# Mutational analysis of a minibinder against a KilA-N domain-containing protein

The starting design is an 85-residue, four-helix minibinder set against a KilA-N DNA-binding domain-containing protein from Pseudomonadaceae.

Target sequence: MDSAETVMSRVKPIAFAGVETLSFRQLDELNGLGKGSSFKLFKTHLPALKEDSDYFYVSGDAHPQLLAELKKSEQVYLGSVHLVLLSRAGYEKLQQLSKLVPTRKK

Starting design: SEEEREAARVIARHREVGRRLLGDEVYSAEEYRRYLDELREAAERLRPYPEYEREVRQVFRALLFALADRPDPEKEELYREVAAQ

In silico complex, binder last:
Amino acid sequence: MDSAETVMSRVKPIAFAGVETLSFRQLDELNGLGKGSSFKLFKTHLPALKEDSDYFYVSGDAHPQLLAELKKSEQVYLGSVHLVLLSRAGYEKLQQLSKLVPTRKK
Amino acid sequence: SEEEREAARVIARHREVGRRLLGDEVYSAEEYRRYLDELREAAERLRPYPEYEREVRQVFRALLFALADRPDPEKEELYREVAAQ
Repeated sequence: MDSAETVMSRVKPIAFAGVETLSFRQLDELNGLGKGSSFKLFKTHLPALKEDSDYFYVSGDAHPQLLAELKKSEQVYLGSVHLVLLSRAGYEKLQQLSKLVPTRKK
Repeated sequence: SEEEREAARVIARHREVGRRLLGDEVYSAEEYRRYLDELREAAERLRPYPEYEREVRQVFRALLFALADRPDPEKEELYREVAAQ
């Protein structure tokens, strides 16, 4: 997983809640991962993350125009009905958790 | 106190349900509804303890993320109900 600084400089970040964020689509594409890879990693470490600090849950029902715009600009997957948007702090924490937990191949 | 010990038992069960929901197992819509009912009851029981608020919300998020697969109409209905929480 590339550094937060590298990833944030190579894509158009999504402005949300006064900060710059990244979607899972952006993370999957920039890190060369398959669709859903960053979401699975996020779920693995969810208990260590703080909502509204490390990530934001964005309901498609509460933010339908934002979701549509992000789909049009291809910043999120077209099938998305909600979004999880990672702040810089959230991405950095996720990177650290991934490095600290050995992922042993089967 | 006994009230604090009961709250600790409730949050411990709540955390266990969260672990199951974040795992690889896929449940039926009926099983997910039973989890939702359990999470609502736990949230009510934990309301006097604001120190648990983040963890309570996080497990509702775990349920929401587990339901994100939409090809099952019953799960889609439940997803919308959880999202309205």

All structures and outcomes described here are computed predictions, and real binding may differ.

Binder helix 3 supplies most of the interface. Its F65 sits among target F39, F42, L46, H82 and V84, while its R61 and L64 lie against target Y57. Binder R57 and R61 form salt bridges with target E51, binder R54 rests on target K50, and binder Q58 hydrogen-bonds to the backbone of target L46 and L49. From helix 1, binder L22 meets target L46 and P47; from helix 4, binder Y79 meets target V81 and H82.

Each step mutates the current lead, the best binder up to that point.

## Step 1: R61E + L64I + R70I

R61E + L64I + R70I is predicted to destabilize the complex greatly. No reliable pose emerges. Binder R61 pairs with target E51 in the lead, so glutamate plausibly turns attraction into repulsion, although altered packing of binder residue 64 against target Y57 may also contribute.

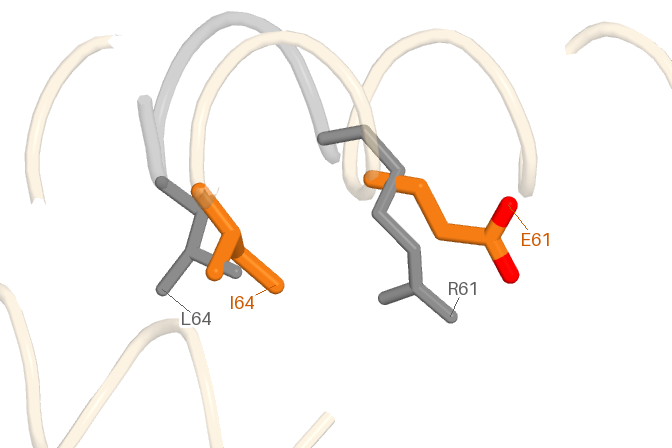
R61E and L64I, with the old binder overlaid on the new pose; old side chains are gray, new ones orange and target residues blue, though none is near enough to appear here. The close-ups each come from a single predicted structure, whose polar contacts are dashed; some don't hold up in repeat predictions, and the text doesn't count them.

## Step 2: G18Y

G18Y is a poorer predicted binder. Binder G18, in helix 1, has no persistent target contact, and the tyrosine variant cannot be placed with confidence. The bulky ring may disturb the approach of helix 1.

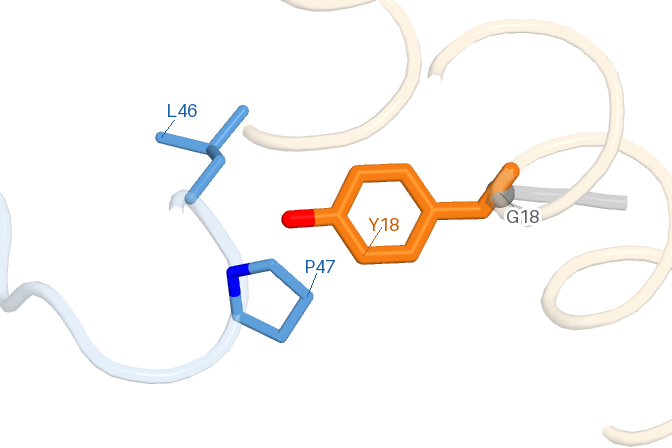
G18Y with target L46 and P47.

## Step 3: R57N + Q58Y + R61Y

The predicted effect of R57N + Q58Y + R61Y is strongly negative. The binding mode becomes uncertain. The mutations remove the arginines that pair with target E51 and the amide that bonds to the target backbone, and any of these losses could be responsible.

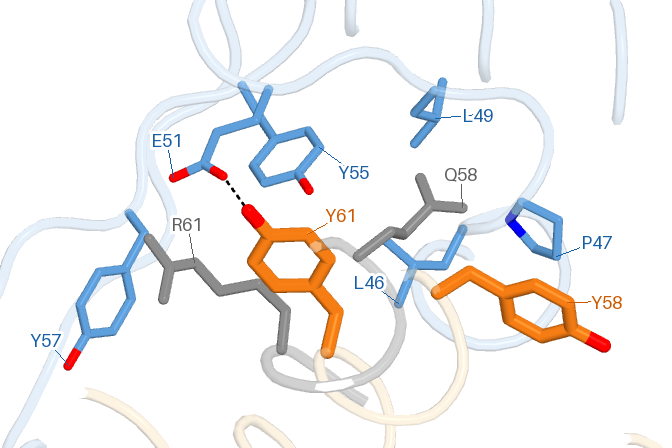
Q58Y and R61Y with target L46, P47, L49, E51, Y55 and Y57.

## Step 4: Q58E + F65L + R70Y

Q58E + F65L + R70Y is predicted to bind far worse, with no dependable placement on the target. At binder position 58, charged glutamate cannot donate hydrogen bonds as glutamine does. At position 65, leucine probably fills the hydrophobic patch around target F39 and F42 less completely. The effects cannot be separated.

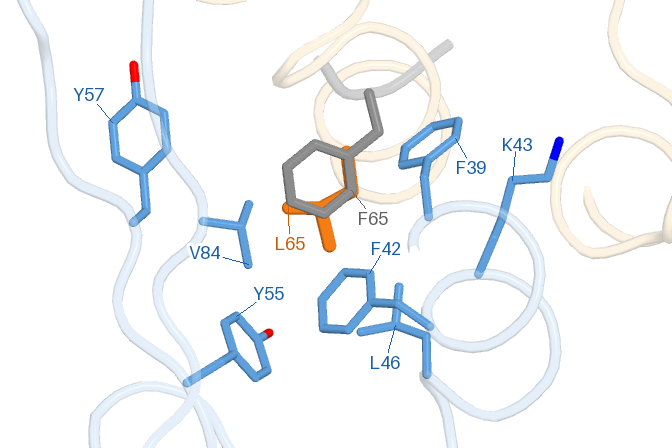
F65L with target F39, F42, K43, L46, Y55, Y57 and V84.

## Step 5: R40L

R40L is predicted to stabilize the complex and becomes the current lead. Neither side chain at this helix 2 position steadily touches the target, and binder Q58 loses its hydrogen bond to target L49. The contacts do not explain the gain, which might arise within the binder's own fold.

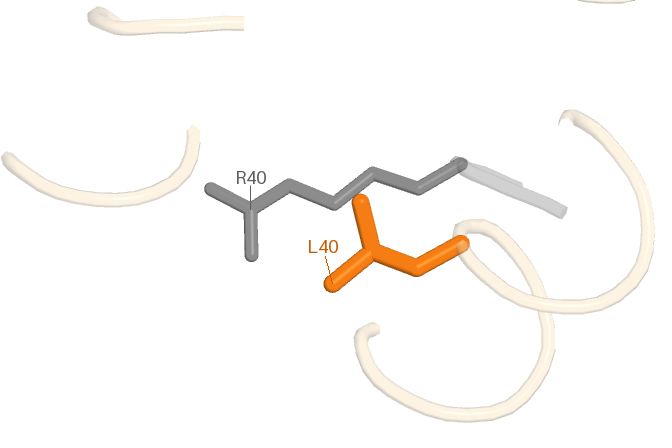
R40L, with no target residue close enough to draw.

## Step 6: G18Y + E77A

G18Y + E77A is a much poorer predicted binder than the new lead. Binder Y18 only grazes target L46 and P47, and position 77 in helix 4 stays out of contact. Relative to the lead, binder R57 gains a salt bridge with target E51, so the contacts offer no clear cause.

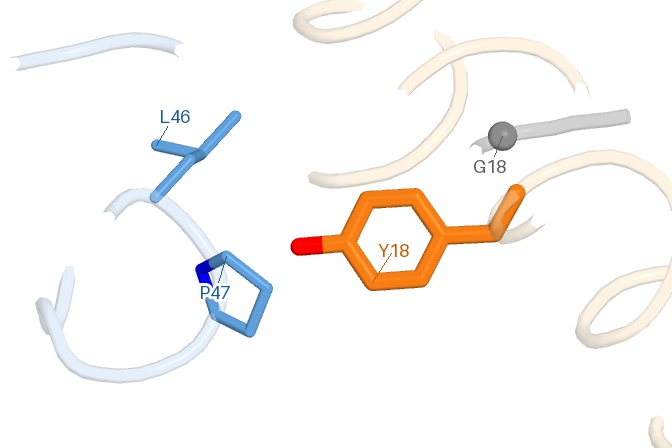
G18Y beside target L46 and P47.

## Step 7: R15I

R15I is predicted to destabilize the complex severely. Position 15, in helix 1, makes no lasting contact before or after. Binder R57, F65 and A68 gain contacts with target E51, K43 and F39, respectively, but binder L22 leaves target P47 and binder Q58 loses its hydrogen bond and packing with target L46. These indirect losses may outweigh the gains.

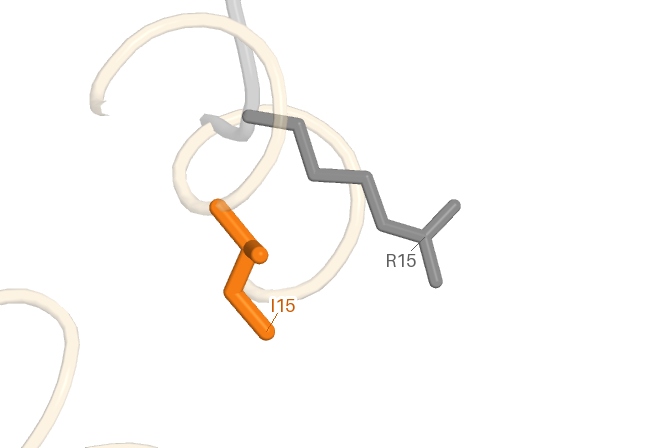
R15I, with no target residue in drawing range.

## Step 8: H14W + G18Y

H14W + G18Y is predicted to bind better and is carried forward. The pose shifts, and binder Y18 now lies against target K43 and L46 and hydrogen-bonds to the K43 backbone, a role suited to an aromatic ring bearing a hydroxyl. Binder Q58 recovers its bond to target L49, binder F65 reaches target K43, and binder R57 leans on target E51. In exchange, binder L22 leaves target L46 and P47, and binder Q58 stops packing against target L46.

Binder W14 has no steady contact. Since G18Y is unfavorable in steps 2 and 6, the tryptophan may indirectly help seat the tyrosine, but H14W is not tested alone.

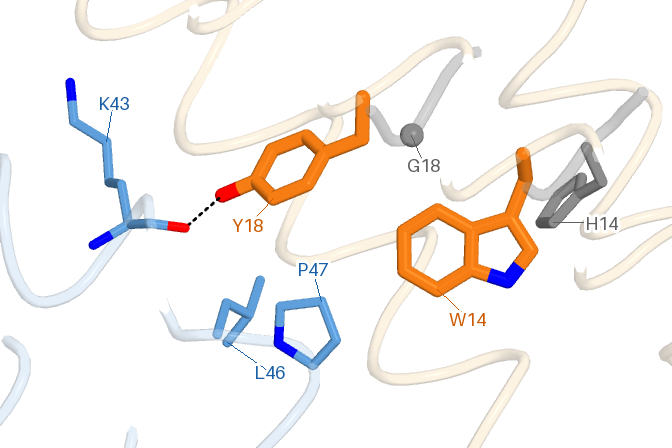
G18Y and H14W with target K43, L46 and P47.

## Step 9: R15I + K75F

For R15I + K75F, the predicted effect is strongly negative. Binder I15 settles against target P47, which the arginine only brushes, and binder F65 gains target Y57; loop position 75 remains out of contact. However, binder Q58 loses its hydrogen bond to target L46, and binder A83 loses the backbone hydrogen bond to target Y57 and packing against target H82 that it has in the lead. These losses may account for the decline.

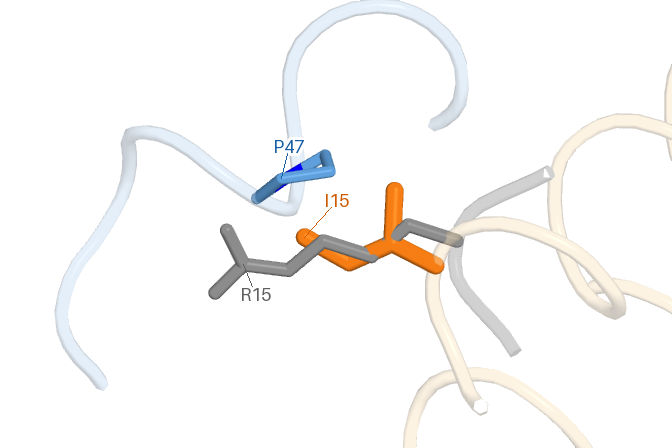
R15I with target P47.

## Step 10: L22E + R57K

L22E + R57K is predicted to bind worse. Binder E22 adds a salt bridge to the existing contact with target K43, and binder D69 meets target F39. Yet binder K57 pairs only with target E51, whereas the broader guanidinium of arginine also reaches target D52. Binder A83 again loses target Y57 and H82, and the new contacts apparently do not compensate.

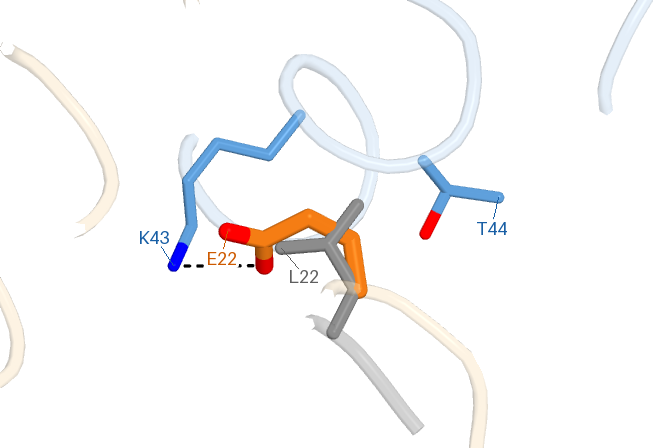
L22E with target K43 and T44.

## Step 11: R15I + R20I + E77A

R15I + R20I + E77A is a better predicted binder and becomes the current lead. Binder I15 rests on the nonpolar ring of target P47, while binder positions 20 and 77 stay off the target. The same packing occurs in step 9, but here no other contact is sacrificed, which may explain the difference. The gain belongs to the combination.

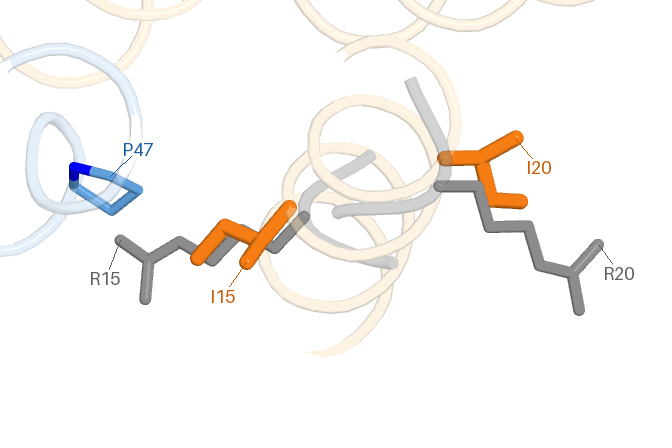
R15I and R20I with target P47.

## Step 12: Q58V

Q58V is predicted to destabilize the complex greatly, leaving no trustworthy pose. Valine's short, nonpolar side chain cannot reproduce the glutamine's hydrogen bonds to the backbone of target L46 and L49. This single mutation suggests that the amide helps anchor helix 3.

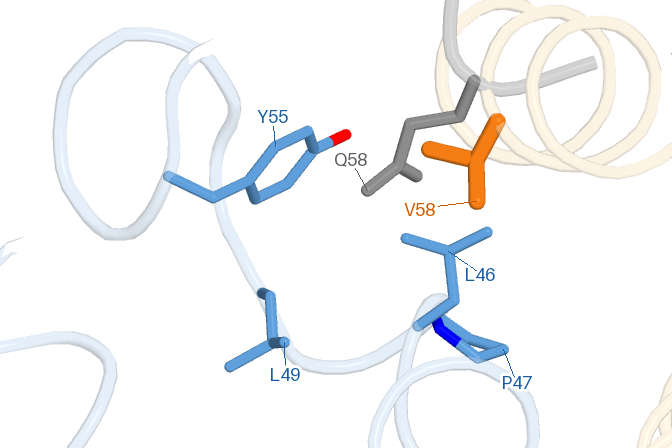
Q58V with target L46, P47, L49 and Y55.

## Step 13: Y18A + P48K + L64I

Y18A + P48K + L64I gives a far poorer predicted binder, whose position is unresolved. Alanine removes the ring covering target K43, L46 and P47, and β-branched isoleucine may fit target Y57 less well than leucine. Binder P48 has no steady target contact, though replacing it could loosen its loop.

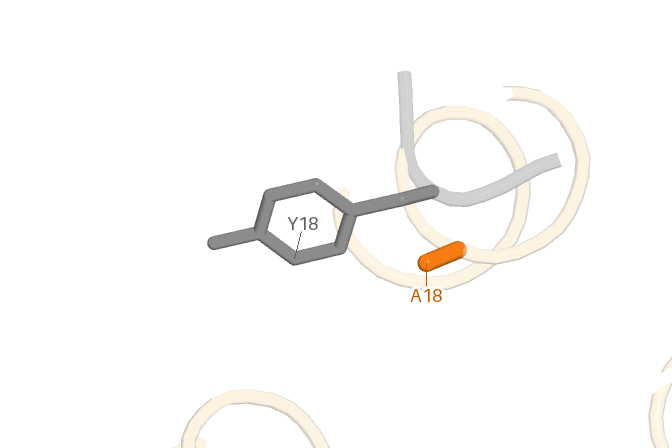
Y18A, with the old binder overlaid on the new pose and no target residue near enough to draw.

## Step 14: Y18I + F65L

The predicted effect of Y18I + F65L is sharply negative, and no convincing pose is found. Both mutations replace aromatic rings with smaller aliphatic groups, probably reducing coverage around target K43 and L46. Isoleucine also lacks a hydroxyl to offer the target backbone.

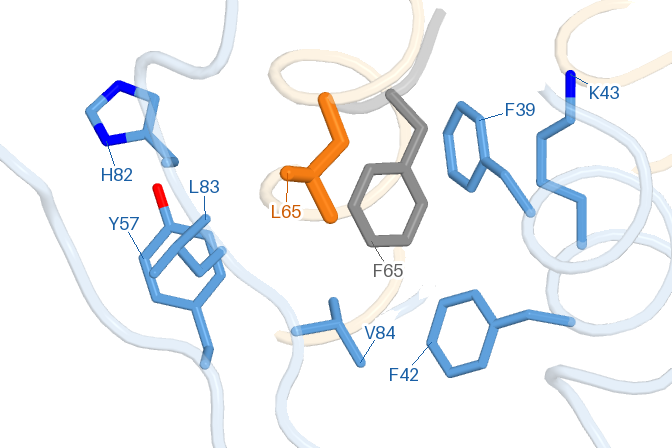
F65L with target F39, F42, K43, Y57, H82, L83 and V84.

## Step 15: Y18A + E25R + L63V

Y18A + E25R + L63V is predicted to bind much worse, and its placement is uncertain. Of the replaced binder residues, only Y18 steadily contacts the target. Its loss is a likely cause, although valine could also weaken helix 3.

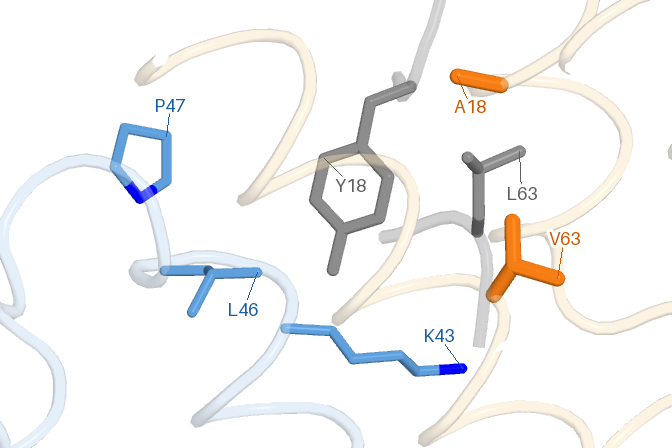
Y18A and L63V with target K43, L46 and P47.

## Step 16: R54K

R54K has a large negative predicted effect. Binder R54 lies against target K50, whereas lysine brings its charge close without that packing. Both side chains are positive, but arginine's flat, delocalized group may be better tolerated beside another cation.

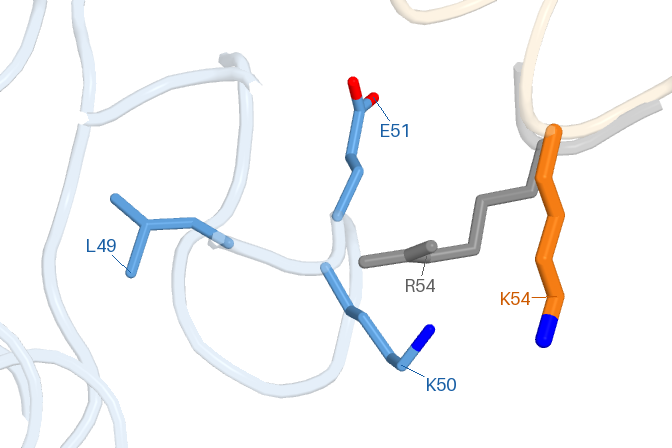
R54K with target L49, K50 and E51.

## Step 17: I15G + A62M

I15G + A62M is predicted to destabilize the complex substantially. Binder M62 presses against target L46 and P47, where alanine only skims L46, and binder R61 gains packing with target E51. However, binder G15 hardly reaches target P47, binder Y18 loses target K43, and binder A83 loses its bond to target Y57. Methionine may crowd the tyrosine, or glycine may loosen helix 1.

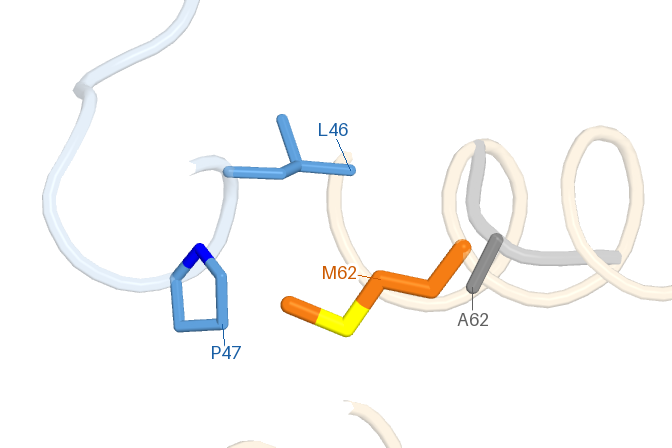
A62M with target L46 and P47.

## Final design and target preferences

The best design is that of step 11, carrying H14W + R15I + G18Y + R20I + R40L + E77A. It is predicted to bind far better than the starting design, with a confidently modelled interface.

Final sequence: SEEEREAARVIARWIEVYRILLGDEVYSAEEYRRYLDELLEAAERLRPYPEYEREVRQVFRALLFALADRPDPEKEALYREVAAQ

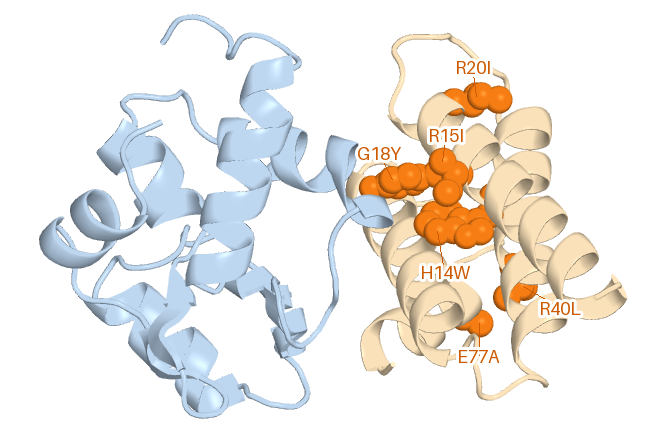
The final complex, with the target pale blue, the binder pale orange and side chains that differ from the start as orange spheres.

The predictions favor an interface centered on binder helix 3: aromatic F65 on the hydrophobic patch of target F39, F42, L46 and V84, the Q58 amide at the backbone of target L46 and L49, and nonpolar L64 against target Y57. Arginine is favored at binder positions 57 and 61, facing the acidic loop of target E51 and D52, and at position 54, beside target K50. Only positions 54 and 58 among these are tested singly.

On the flanks, the predictions favor binder Y18 at target K43 and binder I15 at target P47, each helpful only alongside its accompanying mutations, with binder A83 kept against target Y57 and H82. They argue against shrinking the interface aromatics, replacing the Q58 amide, exchanging those helix 3 arginines even for lysine, and adding contacts at the expense of backbone hydrogen bonds.